# Antibody variants against Excisionase

An arginine in a loop of the target, Excisionase, stood out in the binding site, where loops from both chains of an antibody Fv converged on it. All structures and binding outcomes described here were predicted, and none was measured.

Target sequence: MQKYDSKSRRLSIGEASQRLGVHPDTLRRWETAGRISSTRTLGNQRRYEEIDIDALADGYSPDKGSDQ

Starting design: VH: QVQLVESGGGVVRPGRSLRLSCAASGFDFRYFFMNWVRQAPGKGLEWVAYIVGAVRKKYYRDSVKGRFTISRDDSKNTLYLQMNSLRTEDTAVYYCARQRAKVISPTTLLQALDVWGLGTTVTVSS VL: DIVMTQSPLSLSVTPGEPASISCRSSQSLVDGFGNNYLDWYLQKPGHSPQLLIYLASNRESGVPDRFSGSGSGTEYTLKISRVEAEDVGVYYCMQNLKIPRTFGQGTKLEIK

The two are predicted to dock like this:
């Protein structure tokens, strides 16, 4: 079953930036600064590990009692 | 309890190797980026290395590049520092530090070393 | 590398009196969005460092409100409004804008 795959999915920059609520350019700037990293496909497209994006998003839910 | 405990320090001669371990507990290690920071006797703090979570991108201070390797094993909740070709100037207490990294607005990423280990001592002397 | 310079390097304070520690960077610590990537840490005697302030002015959870951070660009200040005995230790600023991350030399705070 796909939804129980233990391996983290890889997200495009569009998907990652959408989950974080940031512009793709913001995410590129953060990557250049070493705040997040991606891998590249054979076609040189950025891919972000879903678990890394989820980690960054965890504290951006103020209604959930998130600590900032 | 969130806790980081370093081990693997010791006394070695220059040119030798040591491997440091940092055991993490009380939190989901997979979701945190990890750092090594060192402190020479009577001196200040010096950042050594940083590893980005599941991507495992690695960053080092220049003085340790090619000699030190940061790594992690998420199944064991453990961070490592392999230190080769040790020099007397590598003598320090080595801390592992957890990085809290969170998006807190559309333009702000919080990044701070919010949990530190107890430290393990490395002494490199002839 | 961004060089961080703290002042003073040593500070002796009467309990109940204020203290102020400066941190200067060789380059601006402000990103393109106006965020100041400057953190403050305290290392108490015999202990590992602990986070006090992040992003120049935000207190970490559990840090007393007598601690405050301010500044922008290349100049940053940590203030303690009324020093207490448990505030003794070495204070470090750290820039978190660029790799490598770099610390100031530390400021030792003692009680008179």
């Amino acid at each position: 079953m796909q939804k129980y795959d233990s391996k983290s999915r890889r997200l495009s920059i569009g998907e990652a930036s959408q989950r974080l609520g940031v512009h793709p350019d913001t995410l590129r700037r953060w990557e250049t600064a070493g705040r997040i990293s991606s891998t590249r496909t054979l076609g040189n497209q950025r891919r972000y590990e879903e678990i890394d994006i989820d980690a960054l998003a965890d504290g951006y839910s103020p209604d959930k009692g998130s600590d900032q | 309890q969130v806790q980081l405990v370093e081990s693997g320090g010791g006394v070695v001669r220059p040119g030798r190797s040591l491997r440091l371990s940092c055991a993490a507990s009380g939190f989901d290690f997979r979701y945190f980026f990890m750092n090594w920071v060192r402190q020479a006797p009577g001196k200040g703090l010096e950042w050594v290395a940083y590893i980005v979570g599941a991507v495992r991108k690695k960053y080092y201070r220049d003085s340790v590049k090619g000699r030190f390797t940061i790594s992690r094993d998420d199944s064991k909740n453990t961070l490592y520092l392999q230190m080769n070709s040790l020099r007397t100037e590598d003598t320090a207490v080595y801390y592992c530090a957890r990085q809290r990294a969170k998006v807190i607005s559309p333009t702000t990423l919080l990044q701070a070393l919010d949990v530190w280990g107890l430290g393990t001592t490395v002494t490199v002397s002839s | 590398d961004i060089v961080m310079t703290q002042s003073p390097l040593s500070l002796s304070v009467t309990p109940g009196e204020p203290a102020s520690i400066s941190c200067r960077s060789s380059q601006s610590l402000v990103d393109g969005f106006g965020n100041n990537y400057l953190d403050w840490y305290l290392q108490k005697p015999g202990h590992s460092p602990q986070l006090l302030i992040y992003l120049a002015s935000n207190r970490e959870s559990g840090v007393p409100d007598r601690f405050s951070g301010s500044g922008s660009g290349t100049e940053y200040t940590l203030k303690i409004s009324r020093v207490e005995a448990e505030d003794v230790g070495v204070y470090y600023c750290m820039q978190n804008l660029k790799i490598p991350r770099t610390f100031g030399q530390g400021t030792k705070l003692e009680i008179k």

Binder residues carry the prefix H: (heavy chain) or L: (light chain), and target residues have none. Numbering is sequential along each chain.

At the start, this arginine, Arg35, lay against H:Leu109, H:Gln111 and L:Tyr37. H:Val103 occupied a hydrophobic patch formed by Leu20, Trp30 and Leu56, while CDR-H2 covered Ser37, Ser38 and Glu49.

## 1. H:R56E/L:Y37E

Applied to the starting design, H:R56E/L:Y37E was predicted to favor binding. In CDR-L1, L:Glu37 replaced the tyrosine's packing against Arg35 with a salt bridge. The pose shifted, letting L:Asp31 also pair with Arg35 while some heavy-chain contacts lapsed. Position H:56 had no stable target contact before or after, so charge pairing with Arg35 was the likelier cause, although it was not isolated. Both mutations were carried forward.

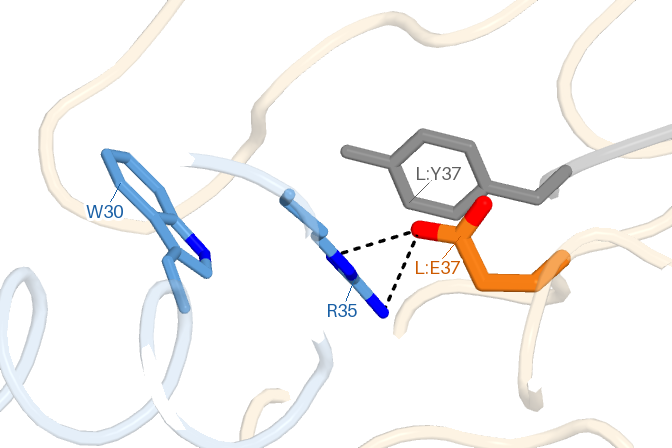
L:Y37E beside Trp30 and Arg35, with the old side chain in gray, the new one in orange and target residues in blue. Here and below, any dashes link polar atoms that lie close in one sampled model; the text counts only contacts that most of the models share.

## 2. H:R30E

With H:R30E included, the binder was expected to underperform the best design so far. This CDR-H1 arginine had rested on Ile51, near the like charge of Lys64. Glutamate kept the Ile51 contact and removed the apparent repulsion, so the contacts did not explain the decline.

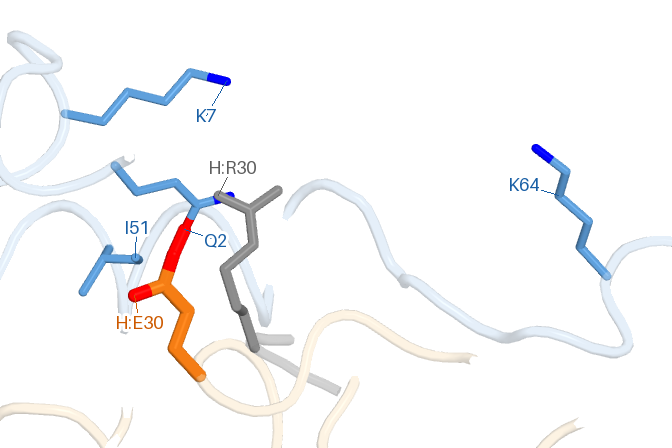
H:R30E with target residues Lys7, Ile51 and Lys64.

## 3. H:K102Y/H:P106I/H:L109A

H:K102Y/H:P106I/H:L109A left the binder with far weaker predicted binding, and it could not be placed reliably on the target. In CDR-H3, H:Lys102 had lain against Asp58, H:Pro106 had skimmed the surface, and H:Leu109 had covered Trp30, Arg35 and Leu56. Shortening the leucine may have removed important hydrophobic packing, but losing the lysine's charge or the proline's rigidity could also have contributed.

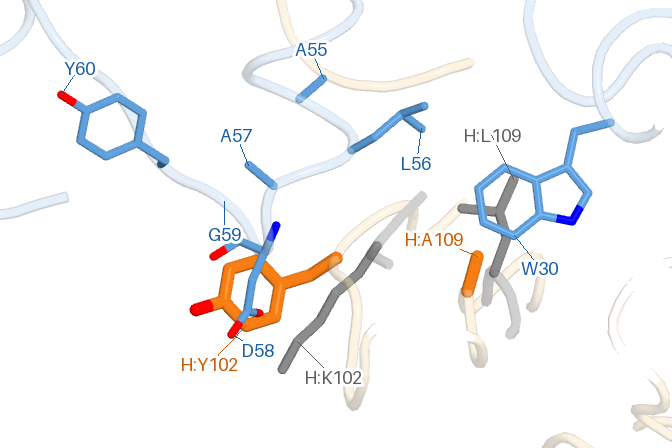
H:K102Y and H:L109A, overlaid on the earlier pose, with Trp30, Leu56 and Asp58.

## 4. H:Q99L

Once H:Q99L was introduced, the binder was modelled as binding more tightly. Neither residue at this CDR-H3 position made a lasting target contact. Elsewhere, H:Gln111 gained hydrogen bonds to the backbone and side chain of Arg35 and H:Tyr31 reached Asp54, while the L:Asp31 salt bridge was lost. Leucine may have acted indirectly by settling the loop. The mutation was kept.

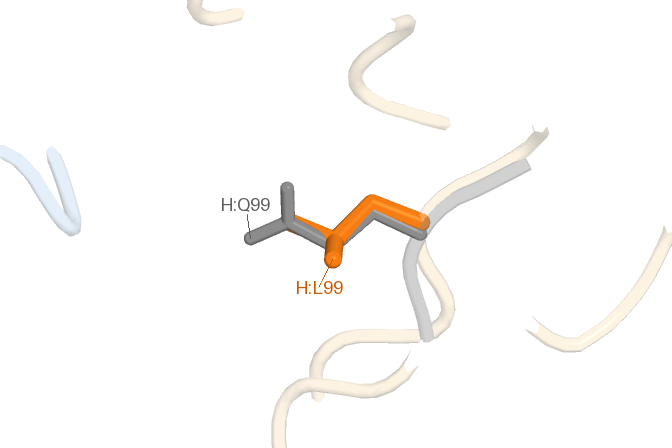
H:Q99L, with no target residue close enough to show.

## 5. H:D28Y/H:V55L/H:T108Y

For H:D28Y/H:V55L/H:T108Y, the computed binding outlook was negative relative to the best design so far. In CDR-H2, H:Val55 had fitted against Ser37, Ser38 and Glu49, its backbone hydrogen-bonded to Asp52. Leucine reached Thr39 but gave up Ser37 and that bond, and H:Phe33 lost its packing on Ile36 and Leu56. The new tyrosines only grazed the target, so a poorer fit of the longer leucine was a plausible but unproven cause.

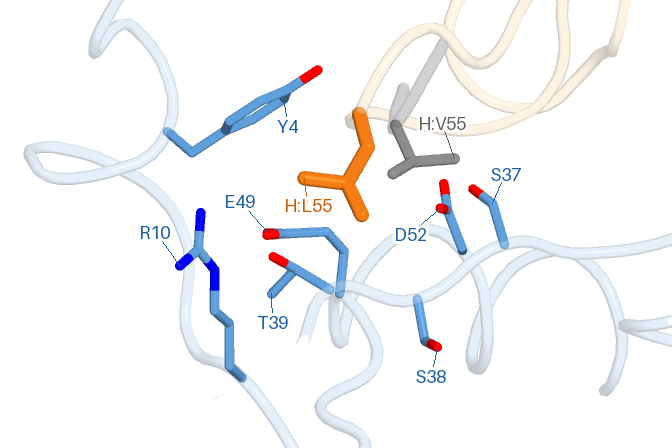
H:V55L with Ser37, Ser38, Thr39, Glu49 and Asp52.

## 6. H:F27Y/H:K102N

Mutant H:F27Y/H:K102N was predicted to lower affinity sharply, and it yielded no dependable pose. H:Phe27 in CDR-H1 had only brushed Lys64, and H:Lys102 had only brushed Leu56, so these contacts hardly explained the drop. The lysine's charge may have mattered near Asp58, but here, as in mutant 3, it was not changed alone.

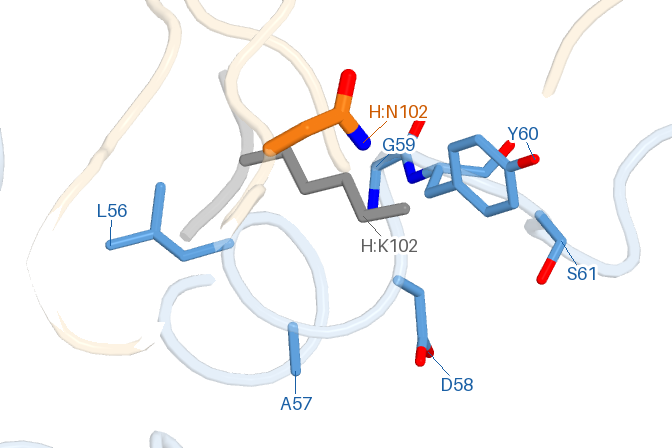
H:K102N, overlaid on the earlier pose, beside the target segment from Leu56 to Ser61.

## 7. L:K98Q

Applied to the best design so far, L:K98Q was computed to be binding-neutral. Neither lysine nor glutamine at this CDR-L3 position engaged the target steadily. H:Leu109 lost its Leu56 contact and H:Gln111 its bond to the Arg35 backbone, without evident cost. The mutation was not kept.

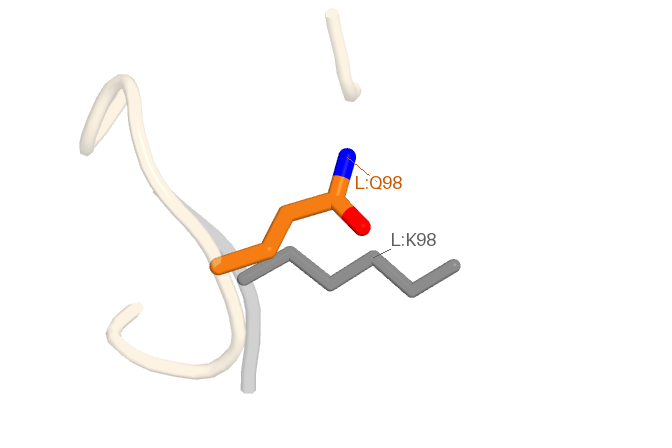
L:K98Q, with no target residue within drawing range.

## 8. H:M34F

With H:M34F included, the binder was expected to track the best design so far closely. This CDR-H1 position had no persistent target contact with either side chain, which may explain why the hydrophobic exchange was tolerated. H:Ala54 slipped off Glu49, and H:Gln111 again lost its bond to the Arg35 backbone. Methionine was retained.

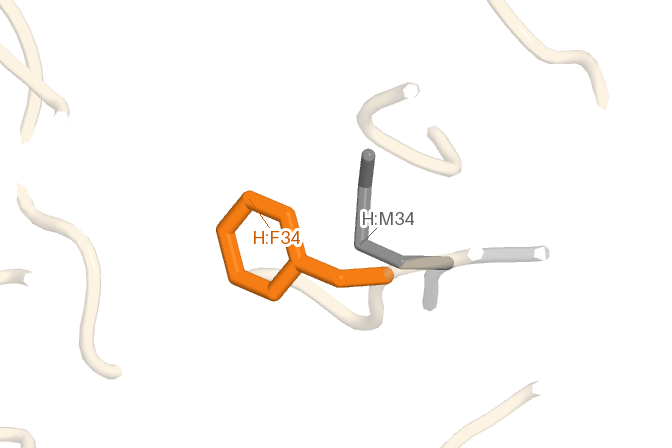
H:M34F, with no target residue near enough to appear.

## 9. H:F27T/H:A101S/L:G32D

H:F27T/H:A101S/L:G32D left the binder with tighter predicted binding. In CDR-L1, glycine had scarcely reached Arg29, whereas L:Asp32 packed against it and formed a salt bridge. L:Glu37 also gained packing on Arg35, while H:Tyr31 lost Asp54. H:Thr27 and H:Ser101 made only glancing contacts, so the new charge pair was the most plausible contributor, though it was not tested alone. All three mutations were carried forward.

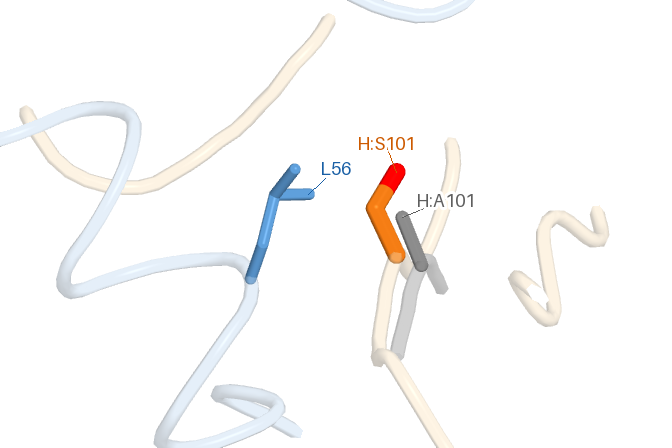
H:A101S beside target residue Leu56.

## 10. H:R100Y/H:L109E/L:D32E

Once H:R100Y/H:L109E/L:D32E was introduced, predicted binding became far weaker, and no reliable complex emerged. H:Leu109 had sat against Trp30, Arg35 and Leu56, and burying a carboxylate on that largely nonpolar surface would probably be costly. However, H:Arg100 at the edge of Tyr60 and Ser61 changed too, as did the acid paired with Arg29, so the effects could not be separated.

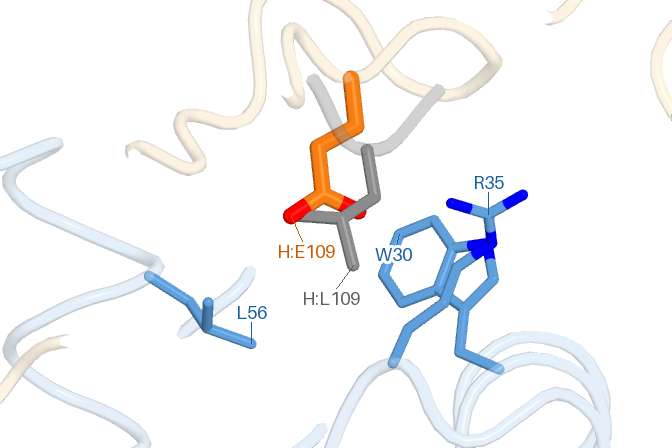
H:L109E, overlaid on the earlier pose, with Trp30, Arg35 and Leu56.

## 11. H:F33E/H:Q111L/L:D32W

The predicted binding outlook for H:F33E/H:Q111L/L:D32W was strongly negative. H:Phe33 in CDR-H1 had pressed against Ile36, Asp52 and Leu56, whereas glutamate held no steady contact. H:Leu111 still touched Arg35 but lacked glutamine's hydrogen bonds, and L:Trp32 lay on Arg29 without a salt bridge. The pose shifted, and CDR-H2 lost packing on Ser37 and Ser38. Each mutation removed an interaction, so all may have contributed.

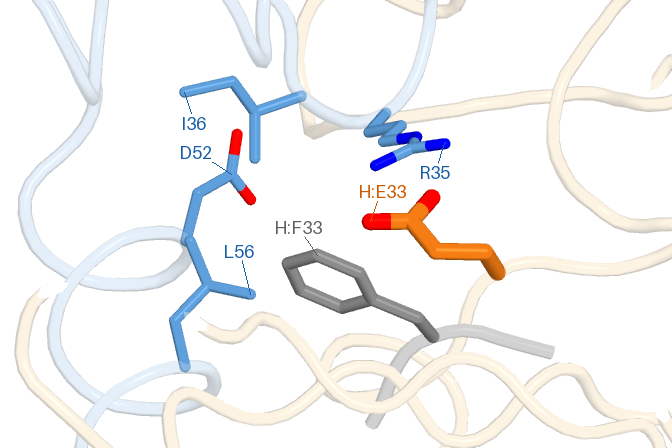
H:F33E with Arg35, Ile36, Asp52 and Leu56.

## 12. H:Q111V

Mutant H:Q111V was modelled as affinity-lowering. Valine preserved this CDR-H3 position's packing against Arg35, but its nonpolar side chain could not hydrogen-bond to the arginine's backbone or side chain. No other contact changed, which suggested that the glutamine's amide supplied something that packing alone could not.

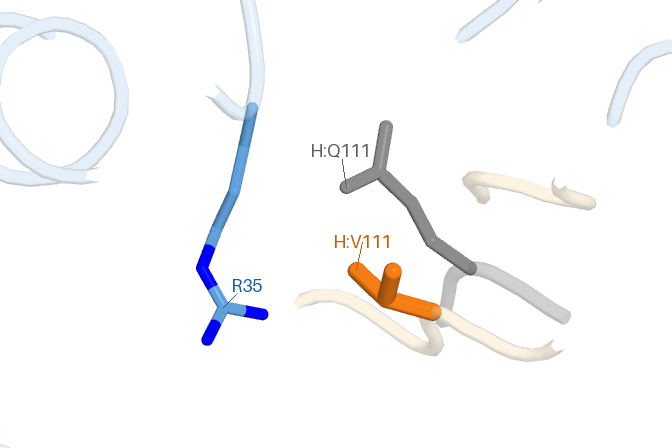
H:Q111V beside target residue Arg35.

## 13. H:T27F/H:F33Y

Applied to the best design so far, H:T27F/H:F33Y was predicted to leave binding about the same. The restored H:Phe27 remained peripheral, and H:Tyr33 touched the target more lightly than phenylalanine had. H:Val55 lost its contacts with Ser38, Glu49 and Asp52 but reached Thr39, while H:Val52 gained a backbone hydrogen bond to Ser37 and H:Tyr59 met Gly34. These changes may have offset one another. Neither mutation was kept.

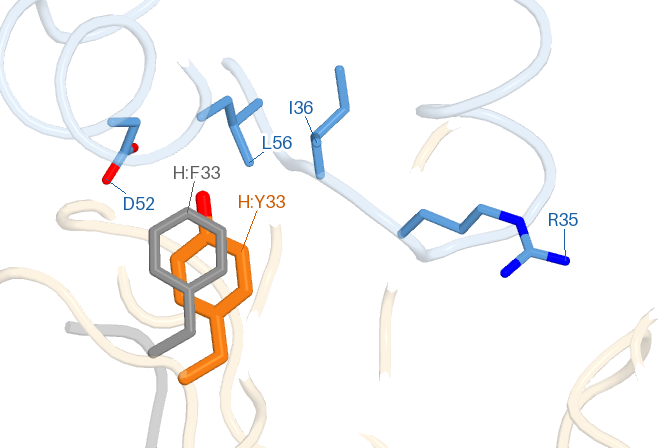
H:F33Y with Arg35, Ile36, Asp52 and Leu56.

## 14. L:L97Q

With L:L97Q included, the binder was expected to stay roughly level with the best design so far. Both residues at this CDR-L3 position only skirted Arg35, consistent with a tolerant site. H:Gln111 lost its hydrogen bond to the Arg35 side chain without a clear penalty. Leucine was retained.

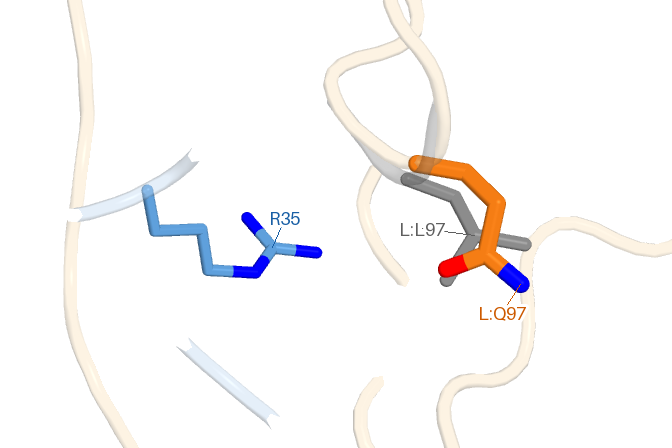
L:L97Q beside target residue Arg35.

## 15. H:F33M/H:V52N/L:D32T

H:F33M/H:V52N/L:D32T left the binder with much weaker computed binding. H:Met33 made only faint contacts where the aromatic ring had packed, and L:Thr32 could not form the salt bridge with Arg29. In CDR-H2, H:Asn52 traded packing on Ile36 and Ser37 for a hydrogen bond to Ser37, and H:Val55 lost its hold on Glu49 and Asp52. The new polar contact apparently could not make up for the combined losses.

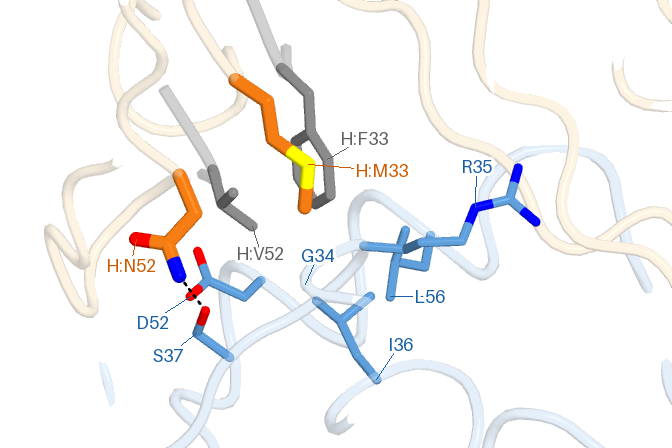
H:V52N and H:F33M with Arg35, Ile36, Ser37, Asp52 and Leu56.

## The resulting design and the target's preferences

Mutant 9 was the best design overall, with predicted binding far better than that of the start. It carried H:F27T/H:R56E/H:Q99L/H:A101S/L:G32D/L:Y37E, and its interface was modelled with confidence.

Final design: VH: QVQLVESGGGVVRPGRSLRLSCAASGTDFRYFFMNWVRQAPGKGLEWVAYIVGAVEKKYYRDSVKGRFTISRDDSKNTLYLQMNSLRTEDTAVYYCARLRSKVISPTTLLQALDVWGLGTTVTVSS VL: DIVMTQSPLSLSVTPGEPASISCRSSQSLVDDFGNNELDWYLQKPGHSPQLLIYLASNRESGVPDRFSGSGSGTEYTLKISRVEAEDVGVYYCMQNLKIPRTFGQGTKLEIK

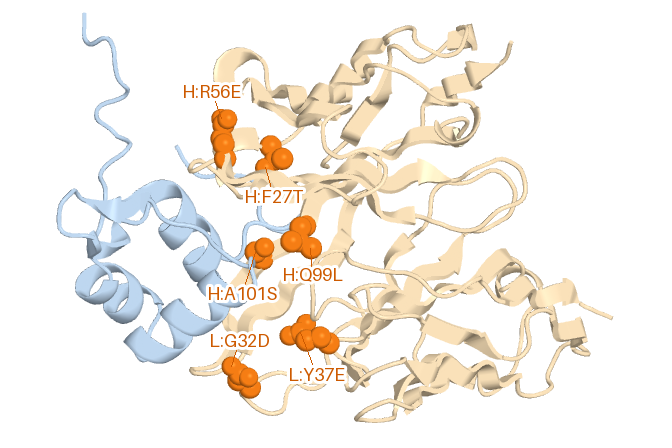
The final complex, with the target in pale blue, the binder in pale orange and side chains that differ from the start as orange spheres.

The predictions favored designs that met the target's arginines with acidic side chains, L:Glu37 at Arg35 and L:Asp32 at Arg29, although each arrived with other mutations. Single mutations supported a hydrogen-bonding glutamine over valine at H:111, leucine over glutamine at H:99 behind the interface, and arginine over glutamate at H:30.

The favored designs also kept hydrophobic packing: H:Val103 and H:Leu109 on Trp30 and Leu56, an aromatic ring at H:33, and compact valines at H:52 and H:55 along Ser37. The substitutions tried at H:34, L:97 and L:98 made little difference. On the less certain evidence of combined mutations, the predictions argued against a small or charged residue at H:109, a nonaromatic one at H:33, a longer one at H:55, and replacement of H:Lys102.